Target, a bacterial nuclear transport factor 2 family protein: MGFGWGIAVDAADRNTGQLTEAAFQAWLEGYKAAWENGDPDAVTALFAGDAAYRETPFRPAMQGRDEIRDYWRAGAQDAQREVSFGYEIWAVSGAVGICRWWARFQRVKDGERVELDGVFRCVFGESGEGVPLCRSLEEWWHRRTL

Starting minibinder, 93 residues: GKYQKLYEKVLEYKEIFKDNDEYRSLAEDIAEALQPVLEGGEDNPTEEQEEAVKDAAKKLQFALLDDMRENEPGATQDQENAYNSLRSFLYGN

Co-folded model of the target and the binder:
């Protein structure tokens, strides 16, 4: 018997919310478009209604679409311009997607150009029609001025 | 009620953050938005009055969040307390 490829895992016993790499990539394309367009409503459409969004390990997660929308309105739509976002998927396992991401933008407030580089850990819930919804996003990132 | 409690917190913010022109100005905006609610009795604010207060509160809350994460790990307890108090008003935790 070969490696783990030969170990049978009954697909019927797996979590019905299993994420594929293609689905995670489609979700990340939606995230990219929402951020680059400064569109808080498009961002919230990617999240479950009760989603948790932990943008830093040091504070409680934002809870639910209203708080996430307000964060994206204030923090991206109103505060940033010339946004570019990229990503590289590192892993998809069960309902979890992990990617490296990077972004650049100019701050509206003072014109400072910023680069972020970080990691997302995303947990997805039941798939509806189309792109699955994220129930939990955790991120870690470094920031530098360009 | 909750609007009177927010007003009392805003007076605290103006004193706590007196040396920060941005925070003080944003706190003053919240107090200004609260005036018609408090003068009319907070039982029946109009939808426009509620939205004006929320919009002003969101601006101070975000300015606090933005500074706290830019200055990691150096967030002050006063910044965290104000952020959490505004978050509680806005979303109910």
């Amino acid at each position: 018997m070969g490696f783990g490829w030969g170990i049978a895992v009954d697909a019927a016993d797996r979590n019905t919310g299993q994420l594929t790499e293609a689905a995670f990539q489609a979700w990340l394309e939606g995230y990219k478009a929402a951020w680059e367009n400064g569109d808080p409503d498009a961002v919230t459409a990617l999240f479950a209604g009760d989603a948790a969004y932990r943008e830093t390990p040091f504070r409680p997660a934002m809870q639910g679409r209203d708080e996430i929308r307000d964060y994206w309105r204030a923090g991206a739509q109103d505060a940033q311009r010339e946004v570019s976002f990229g990503y590289e998927i590192w892993a998809v396992s069960g309902a979890v997607g992990i990617c490296r991401w990077w972004a650049r933008f100019q701050r509206v407030k003072d014109g400072e150009r910023v680069e972020l580089d970080g990691v997302f850990r995303c947990v997805f819930g039941e798939s509806g029609e189309g792109v699955p919804l994220c129930r939990s996003l955790e991120e870690w990132w470094h920031r530098r001025t360009l | 009620g909750k609007y009177q409690k927010l007003y009392e917190k805003v007076l605290e913010y103006k004193e706590i953050f007196k040396d920060n022109d941005e925070y003080r100005s944003l706190a003053e905006d919240i107090a200004e938005a609260l005036q018609p609610v408090l003068e009319g009795g907070e039982d029946n604010p109009t939808e426009e009055q509620e939205e004006a207060v929320k919009d002003a509160a969101k601006k101070l809350q975000f300015a606090l969040l933005d500074d706290m994460r830019e200055n990691e790990p150096g967030a002050t307890q006063d910044q965290e307390n104000a952020y959490n108090s505004l978050r509680s008003f806005l979303y109910g935790n």

The site spans a target helix (Glu67 to Gly75), a loop (Glu55 to Ala61) and nearby strands (Arg107, Trp141, Arg143). The binder meets it mainly with helices 3 and 4. All structures and binding changes here are computed, and none is confirmed by measurement.

## Candidate 1: M68Q, E72R, Y91F

The M68Q, E72R, Y91F variant is predicted to bind far less strongly than the parent, here the starting design. No reliable bound arrangement emerges. In the parent, Met68 lies against target Arg59, Glu72 forms a salt bridge with that arginine, and Tyr91 hydrogen-bonds to target Asp70. Reversing a charge and removing a hydroxyl could each hurt, but the effects cannot be separated.

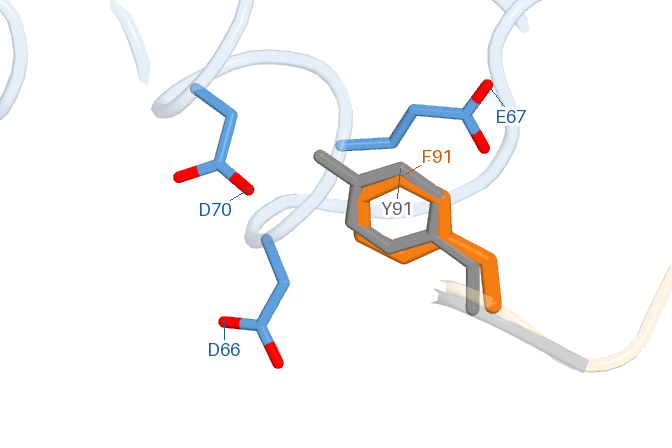
Y91F near target Asp66, Glu67 and Asp70, with the old side chain gray, the new one orange and target residues blue. The close-ups each come from a single predicted structure, whose polar contacts are dashed; a bond that most other predictions lack is treated as absent in the text.

## Candidate 2: F62K

What F62K does to predicted binding is reduce it. On helix 3, Phe62 covers target Ala74 and Gly75, while lysine reaches only Ala74. Binder Leu65 also loses target Arg59. A flexible, charged chain probably covers this small-residue patch less well than a flat ring.

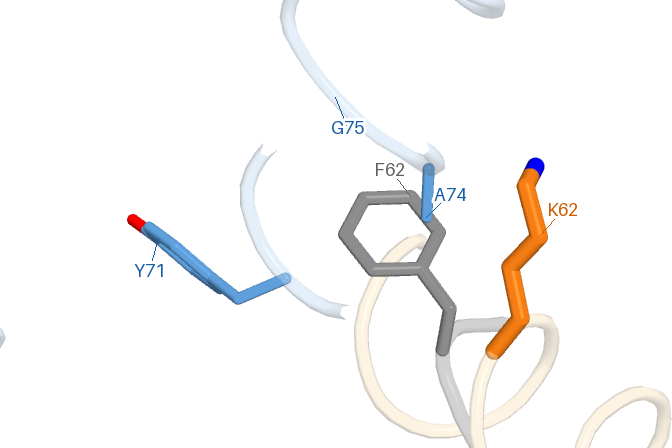
F62K with target Tyr71, Ala74 and Gly75.

## Candidate 3: Y91H

If Y91H is made, the binder is expected to bind worse. Histidine on helix 4 keeps the hydrogen bond to target Asp70 and the contact with Glu67, but no longer rests against Asp70. Tyrosine's longer ring seems to contribute fit as well as a donor.

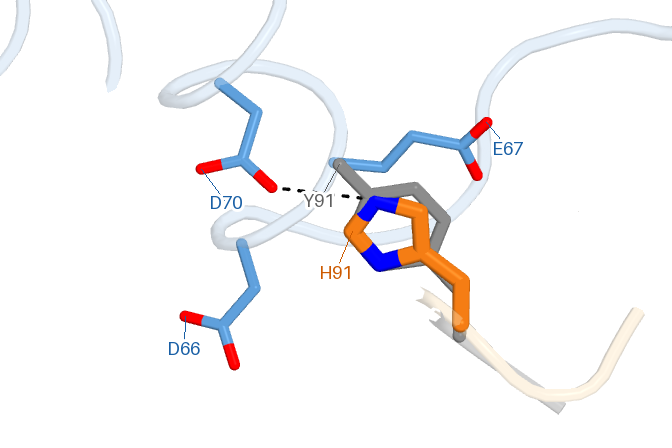
Y91H with target Asp66, Glu67 and Asp70.

## Candidate 4: D66F

In the model, D66F binds much more strongly than the parent. On helix 3, Asp66 only grazes target Arg107 and Lys109. Phenylalanine instead settles against target Tyr71, Ala74 and Gly75, while binder Phe62 trades Gly75 for target Asp70. Burying this largely nonpolar surface likely explains the gain. This becomes the parent.

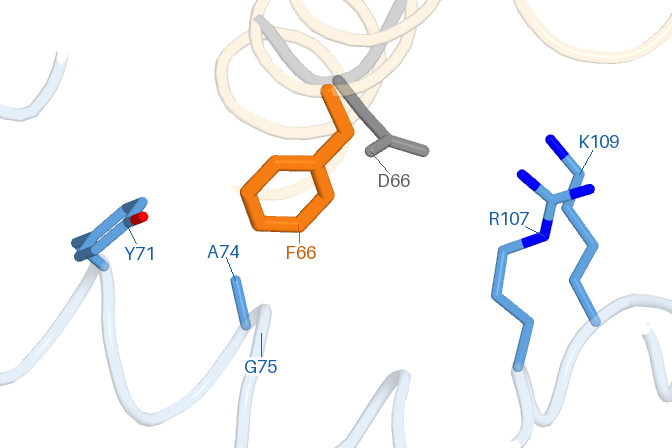
D66F with target Tyr71, Ala74, Gly75, Arg107 and Lys109.

## Candidate 5: F62H

The computed effect of F62H is to reduce binding. Phe62 now touches target Asp70, Tyr71 and Ala74, and histidine lets go of Tyr71. A smaller, more polar ring apparently fills the space less well.

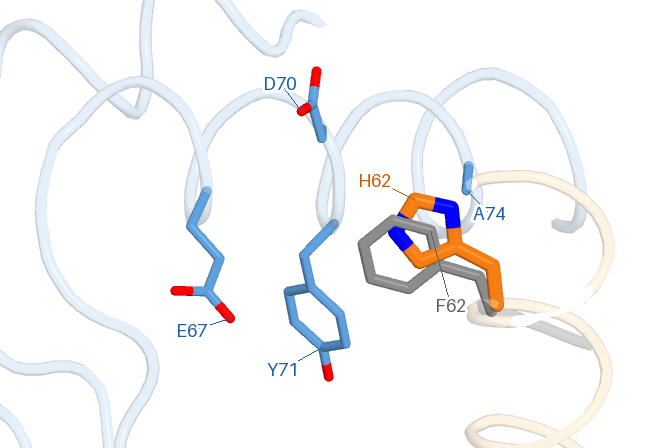
F62H with target Glu67, Asp70, Tyr71 and Ala74.

## Candidate 6: D67Y

With D67Y, the binder should bind about equally well, by prediction. Asp67 on helix 3 only brushes target Lys109, and tyrosine finds no lasting partner. The parent stays.

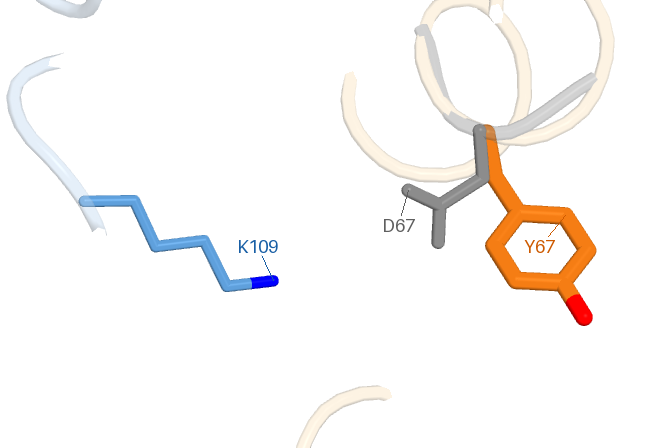
D67Y near target Lys109.

## Candidate 7: F66N

The F66N variant is modelled as binding far less strongly. Asparagine loses target Tyr71 and only skims Ala74 and Gly75, and binder Glu70 fits less closely against target Arg143. Like the original aspartate, it is probably too small and polar to cover the patch.

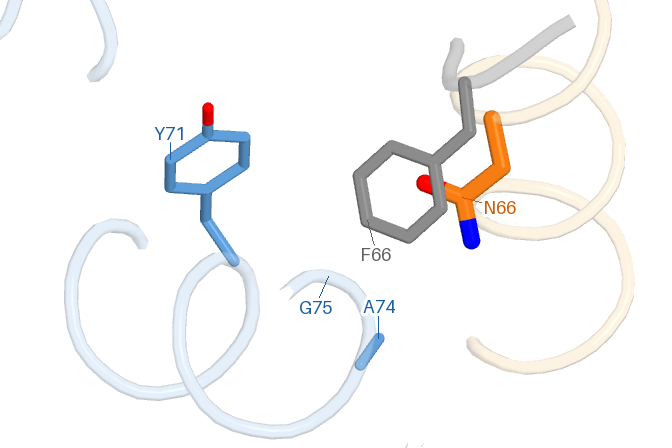
F66N with target Tyr71, Ala74 and Gly75.

## Candidate 8: F62L

F62L sharply reduces predicted binding. Leucine still touches target Asp70, Tyr71 and Ala74, although a salt bridge from binder Glu22 to target Lys109 disappears. The local contacts do not explain so large a drop, but hydrophobicity alone appears insufficient here.

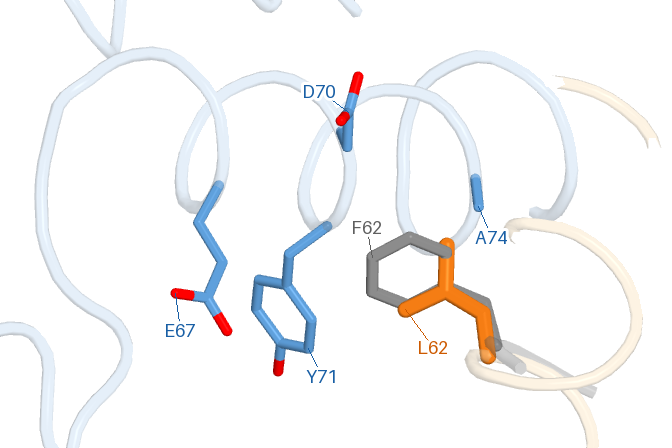
F62L with target Glu67, Asp70, Tyr71 and Ala74.

## Candidate 9: M68V, E80I, Y83F

If M68V, E80I and Y83F are made, binding is expected to be much worse. All three positions surround target Arg59. Valine hardly reaches it, isoleucine gives up Glu80's salt bridge, and Phe83 keeps the tyrosine's contact. Binder Phe66 also loses target Tyr71. A looser hold on Arg59 is a plausible shared cause.

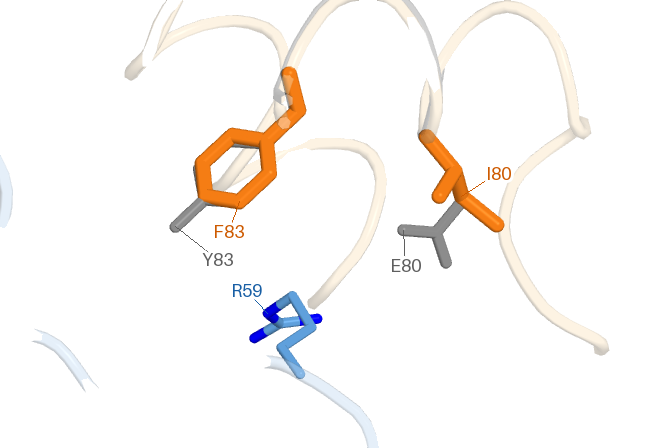
Y83F and E80I with target Arg59.

## Candidate 10: F62M, R69I, Y83Q

The F62M, R69I, Y83Q variant appears in the model to bind less strongly. Ile69 touches target Glu55 and Trp141, but lacks arginine's salt bridge to Glu55 and hydrogen bond to Tyr71. Met62 keeps phenylalanine's partners, Gln83 swaps packing for a hydrogen bond to target Arg59, and binder Glu72 gains one to target Thr56. The new bonds apparently do not cover the combined cost.

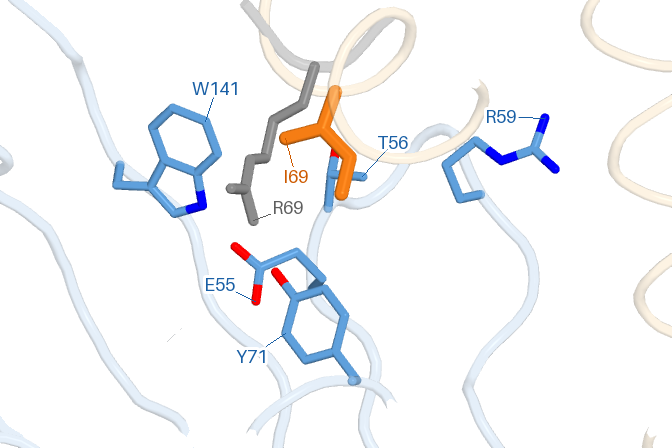
R69I with target Glu55, Thr56, Arg59, Tyr71 and Trp141.

## Candidate 11: F62W, F66W, R87H

What F62W, F66W and R87H do to computed binding is reduce it greatly. Trp62 loses target Asp70, and Trp66 has no stable contact. His87 hydrogen-bonds to target Glu67, replacing arginine's salt bridge there and its bond to the Ala61 backbone. Binder Glu70 also loses target Arg107. Neighboring tryptophans may be too bulky, though no substitution is isolated.

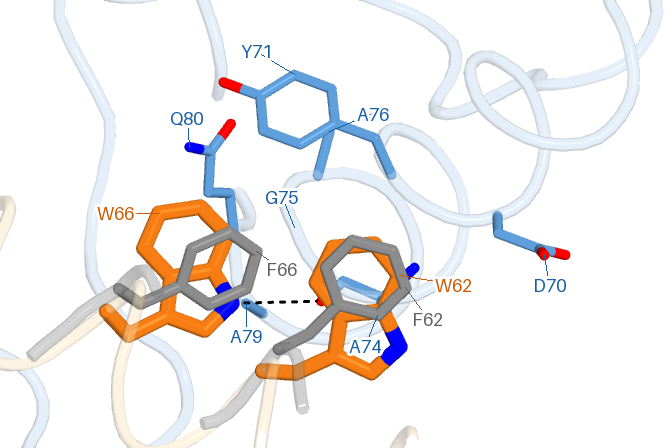
F66W and F62W near target Asp70, Tyr71, Ala74 and Gly75.

## Candidate 12: N93Q

If N93Q is made, the binder is predicted to bind better. Asn93, at the C-terminus, has no regular partner, whereas glutamine lies against target Gln63. The extra methylene probably supplies the reach. This is the new parent.

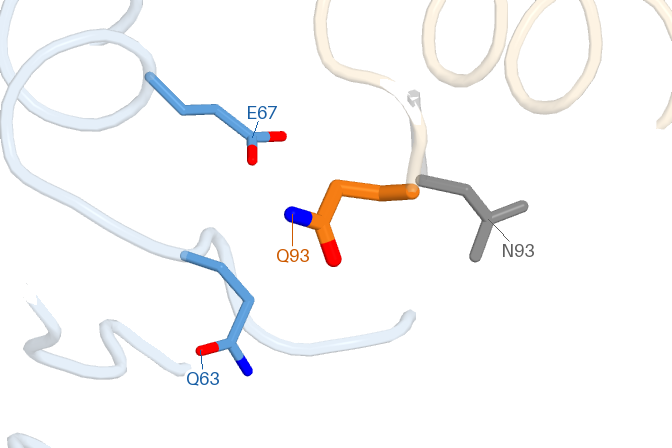
N93Q with target Gln63 and Glu67.

## Candidate 13: M68F

Modelling suggests that M68F binds far less strongly. Phenylalanine still meets target Arg59, but binder Tyr83 loses that arginine and binder Glu72 loses target Phe58. The rigid ring may displace neighbors that methionine accommodates.

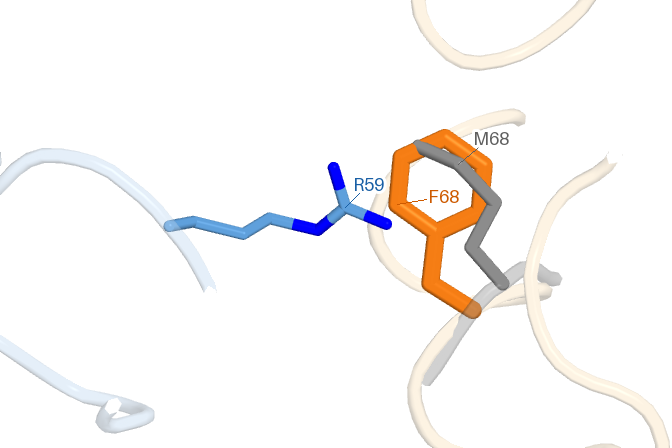
M68F with target Arg59.

## Candidate 14: E70K

E70K cuts predicted binding steeply. Glu70 on helix 3 forms salt bridges with target Arg107 and Arg143, plus a backbone hydrogen bond to Arg143. Lysine still touches Arg143 but puts a positive charge beside these arginines, likely turning attraction into repulsion.

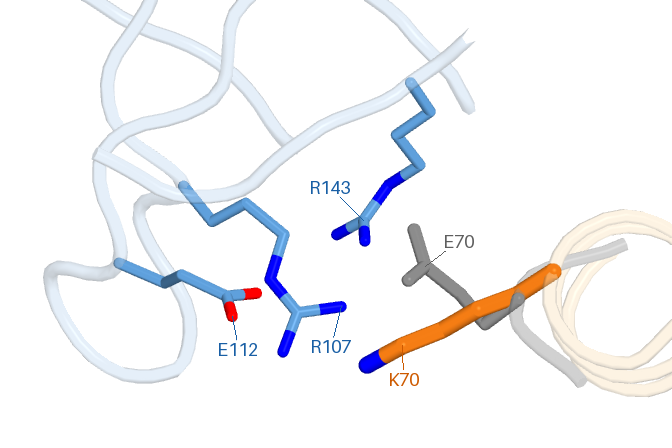
E70K with target Arg107, Glu112 and Arg143.

## Candidate 15: K58F, F62Y, L65M

With K58F, F62Y and L65M, binding is expected to be far worse. Phe58 touches target Asp70 and Ala74 but forfeits lysine's salt bridge to Asp70. Tyr62 retains only Ala74, while Met65 keeps leucine's contact with target Tyr71. Binder Arg69 sits closer against target Glu55, but binder Phe66 loses its whole patch, suggesting that the substitutions together disturb how helix 3 sits.

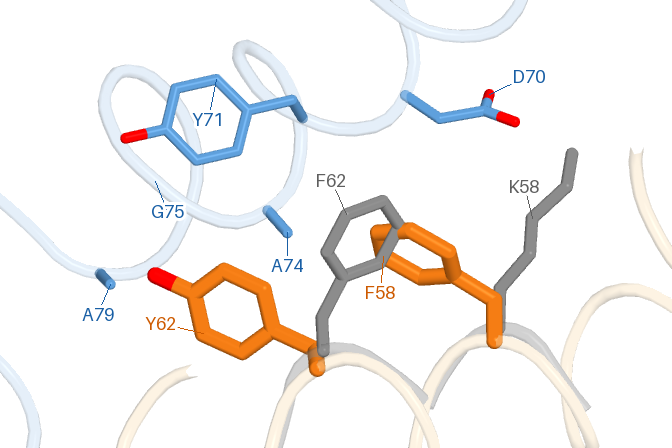
F62Y and K58F near target Asp70, Tyr71, Ala74 and Gly75.

## Candidate 16: D67Q

The D67Q variant is computed to bind much less strongly. Neither side chain holds a target contact in this setting, though binder Glu70 loses its salt bridge to target Arg143. Any effect seems indirect, and its size is unexplained.

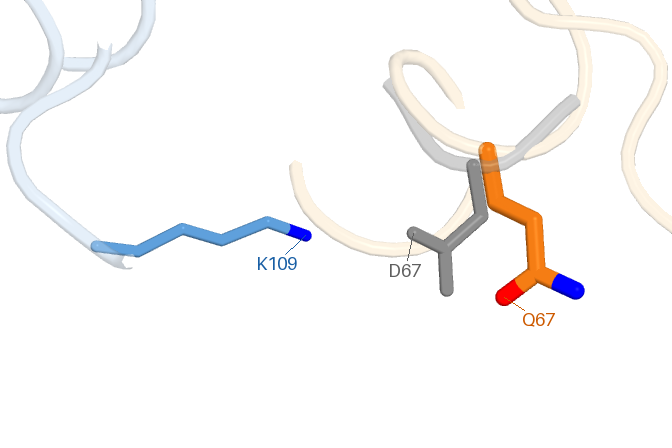
D67Q near target Lys109.

## Candidate 17: D67Y

What D67Y does to predicted binding, now on the parent carrying Gln93, is reduce it. Again tyrosine finds no partner, while binder Leu65 gains contact with target Arg59. The contacts do not show why a previously neutral substitution now loses ground.

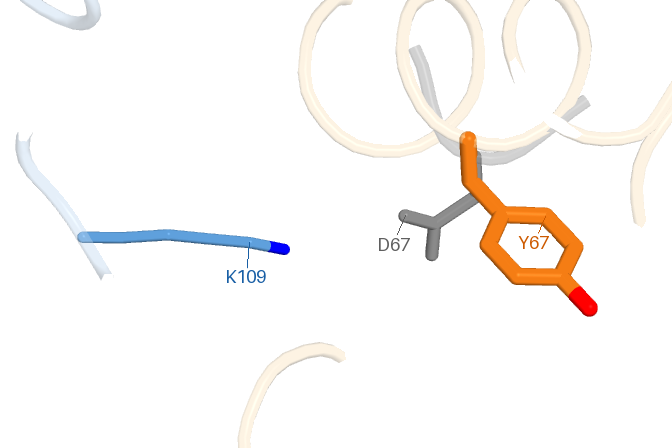
D67Y near target Lys109.

## Candidate 18: Q4E, L65K, P73E

If Q4E, L65K and P73E are made, the binder is expected to bind better. Lys65 keeps leucine's contact with target Tyr71, extends along Met62 and Glu55, and forms a salt bridge with Glu55. Lysine suits such a mixed surface, having a nonpolar stem and a charged tip. Positions 4 (helix 1) and 73 (a loop) stay clear of the target before and after, but may still contribute. All three carry forward.

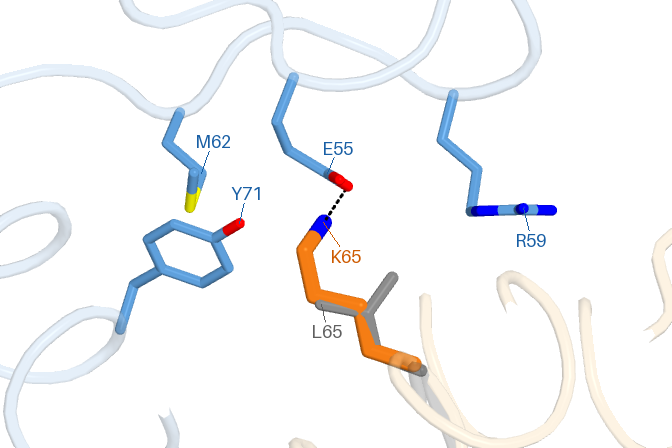
L65K with target Glu55, Arg59, Met62 and Tyr71.

## Candidate 19: E22G

In the prediction, E22G binds about as strongly as the parent. Glycine removes helix 2's salt bridge to target Lys109, suggesting that this pairing adds little. The parent is kept.

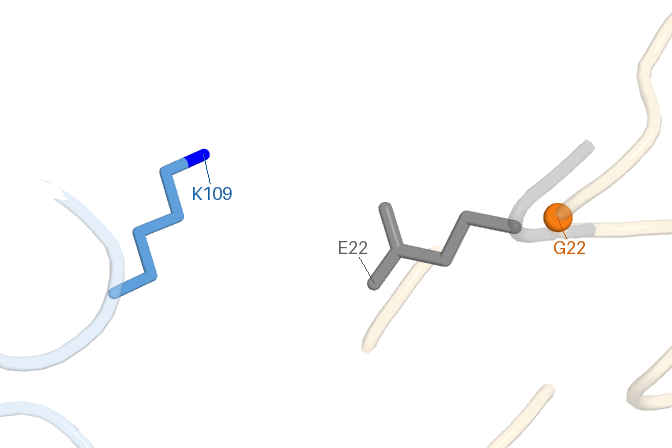
E22G near target Lys109.

## What this target wants

The best design is candidate 18, carrying Q4E, L65K, D66F, P73E and N93Q. It is predicted to bind far better than the start, with a confidently modelled interface.

Final sequence: GKYEKLYEKVLEYKEIFKDNDEYRSLAEDIAEALQPVLEGGEDNPTEEQEEAVKDAAKKLQFALKFDMRENEEGATQDQENAYNSLRSFLYGQ

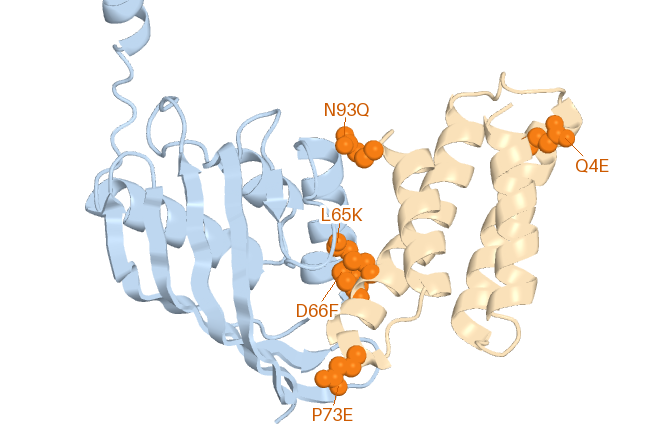
The final complex, with the target pale blue, the binder pale orange and side chains that differ from the start as orange spheres.

The predictions favor phenylalanine at binder positions 62 and 66, covering the target helix around Tyr71 and Ala74. Smaller or polar replacements fare worse, as do combinations containing larger rings.

Around that core, they favor matched charges, most clearly binder Glu70 facing target Arg107 and Arg143. With support only from combined substitutions, they also keep binder Lys65 and Arg69 at target Glu55, Lys58 at target Asp70, and Arg87 at target Glu67. Target Arg59 is best served by a flexible Met68, alongside binder Glu72, Glu80 and Tyr83. Near the binder's C-terminus, Tyr91 offers a ring and a hydrogen bond to target Asp70, and Gln93 reaches target Gln63.

The predictions discourage positive charge opposite the target's arginines, a rigid ring at binder position 68, and replacing binder Asp67 merely because it makes little contact.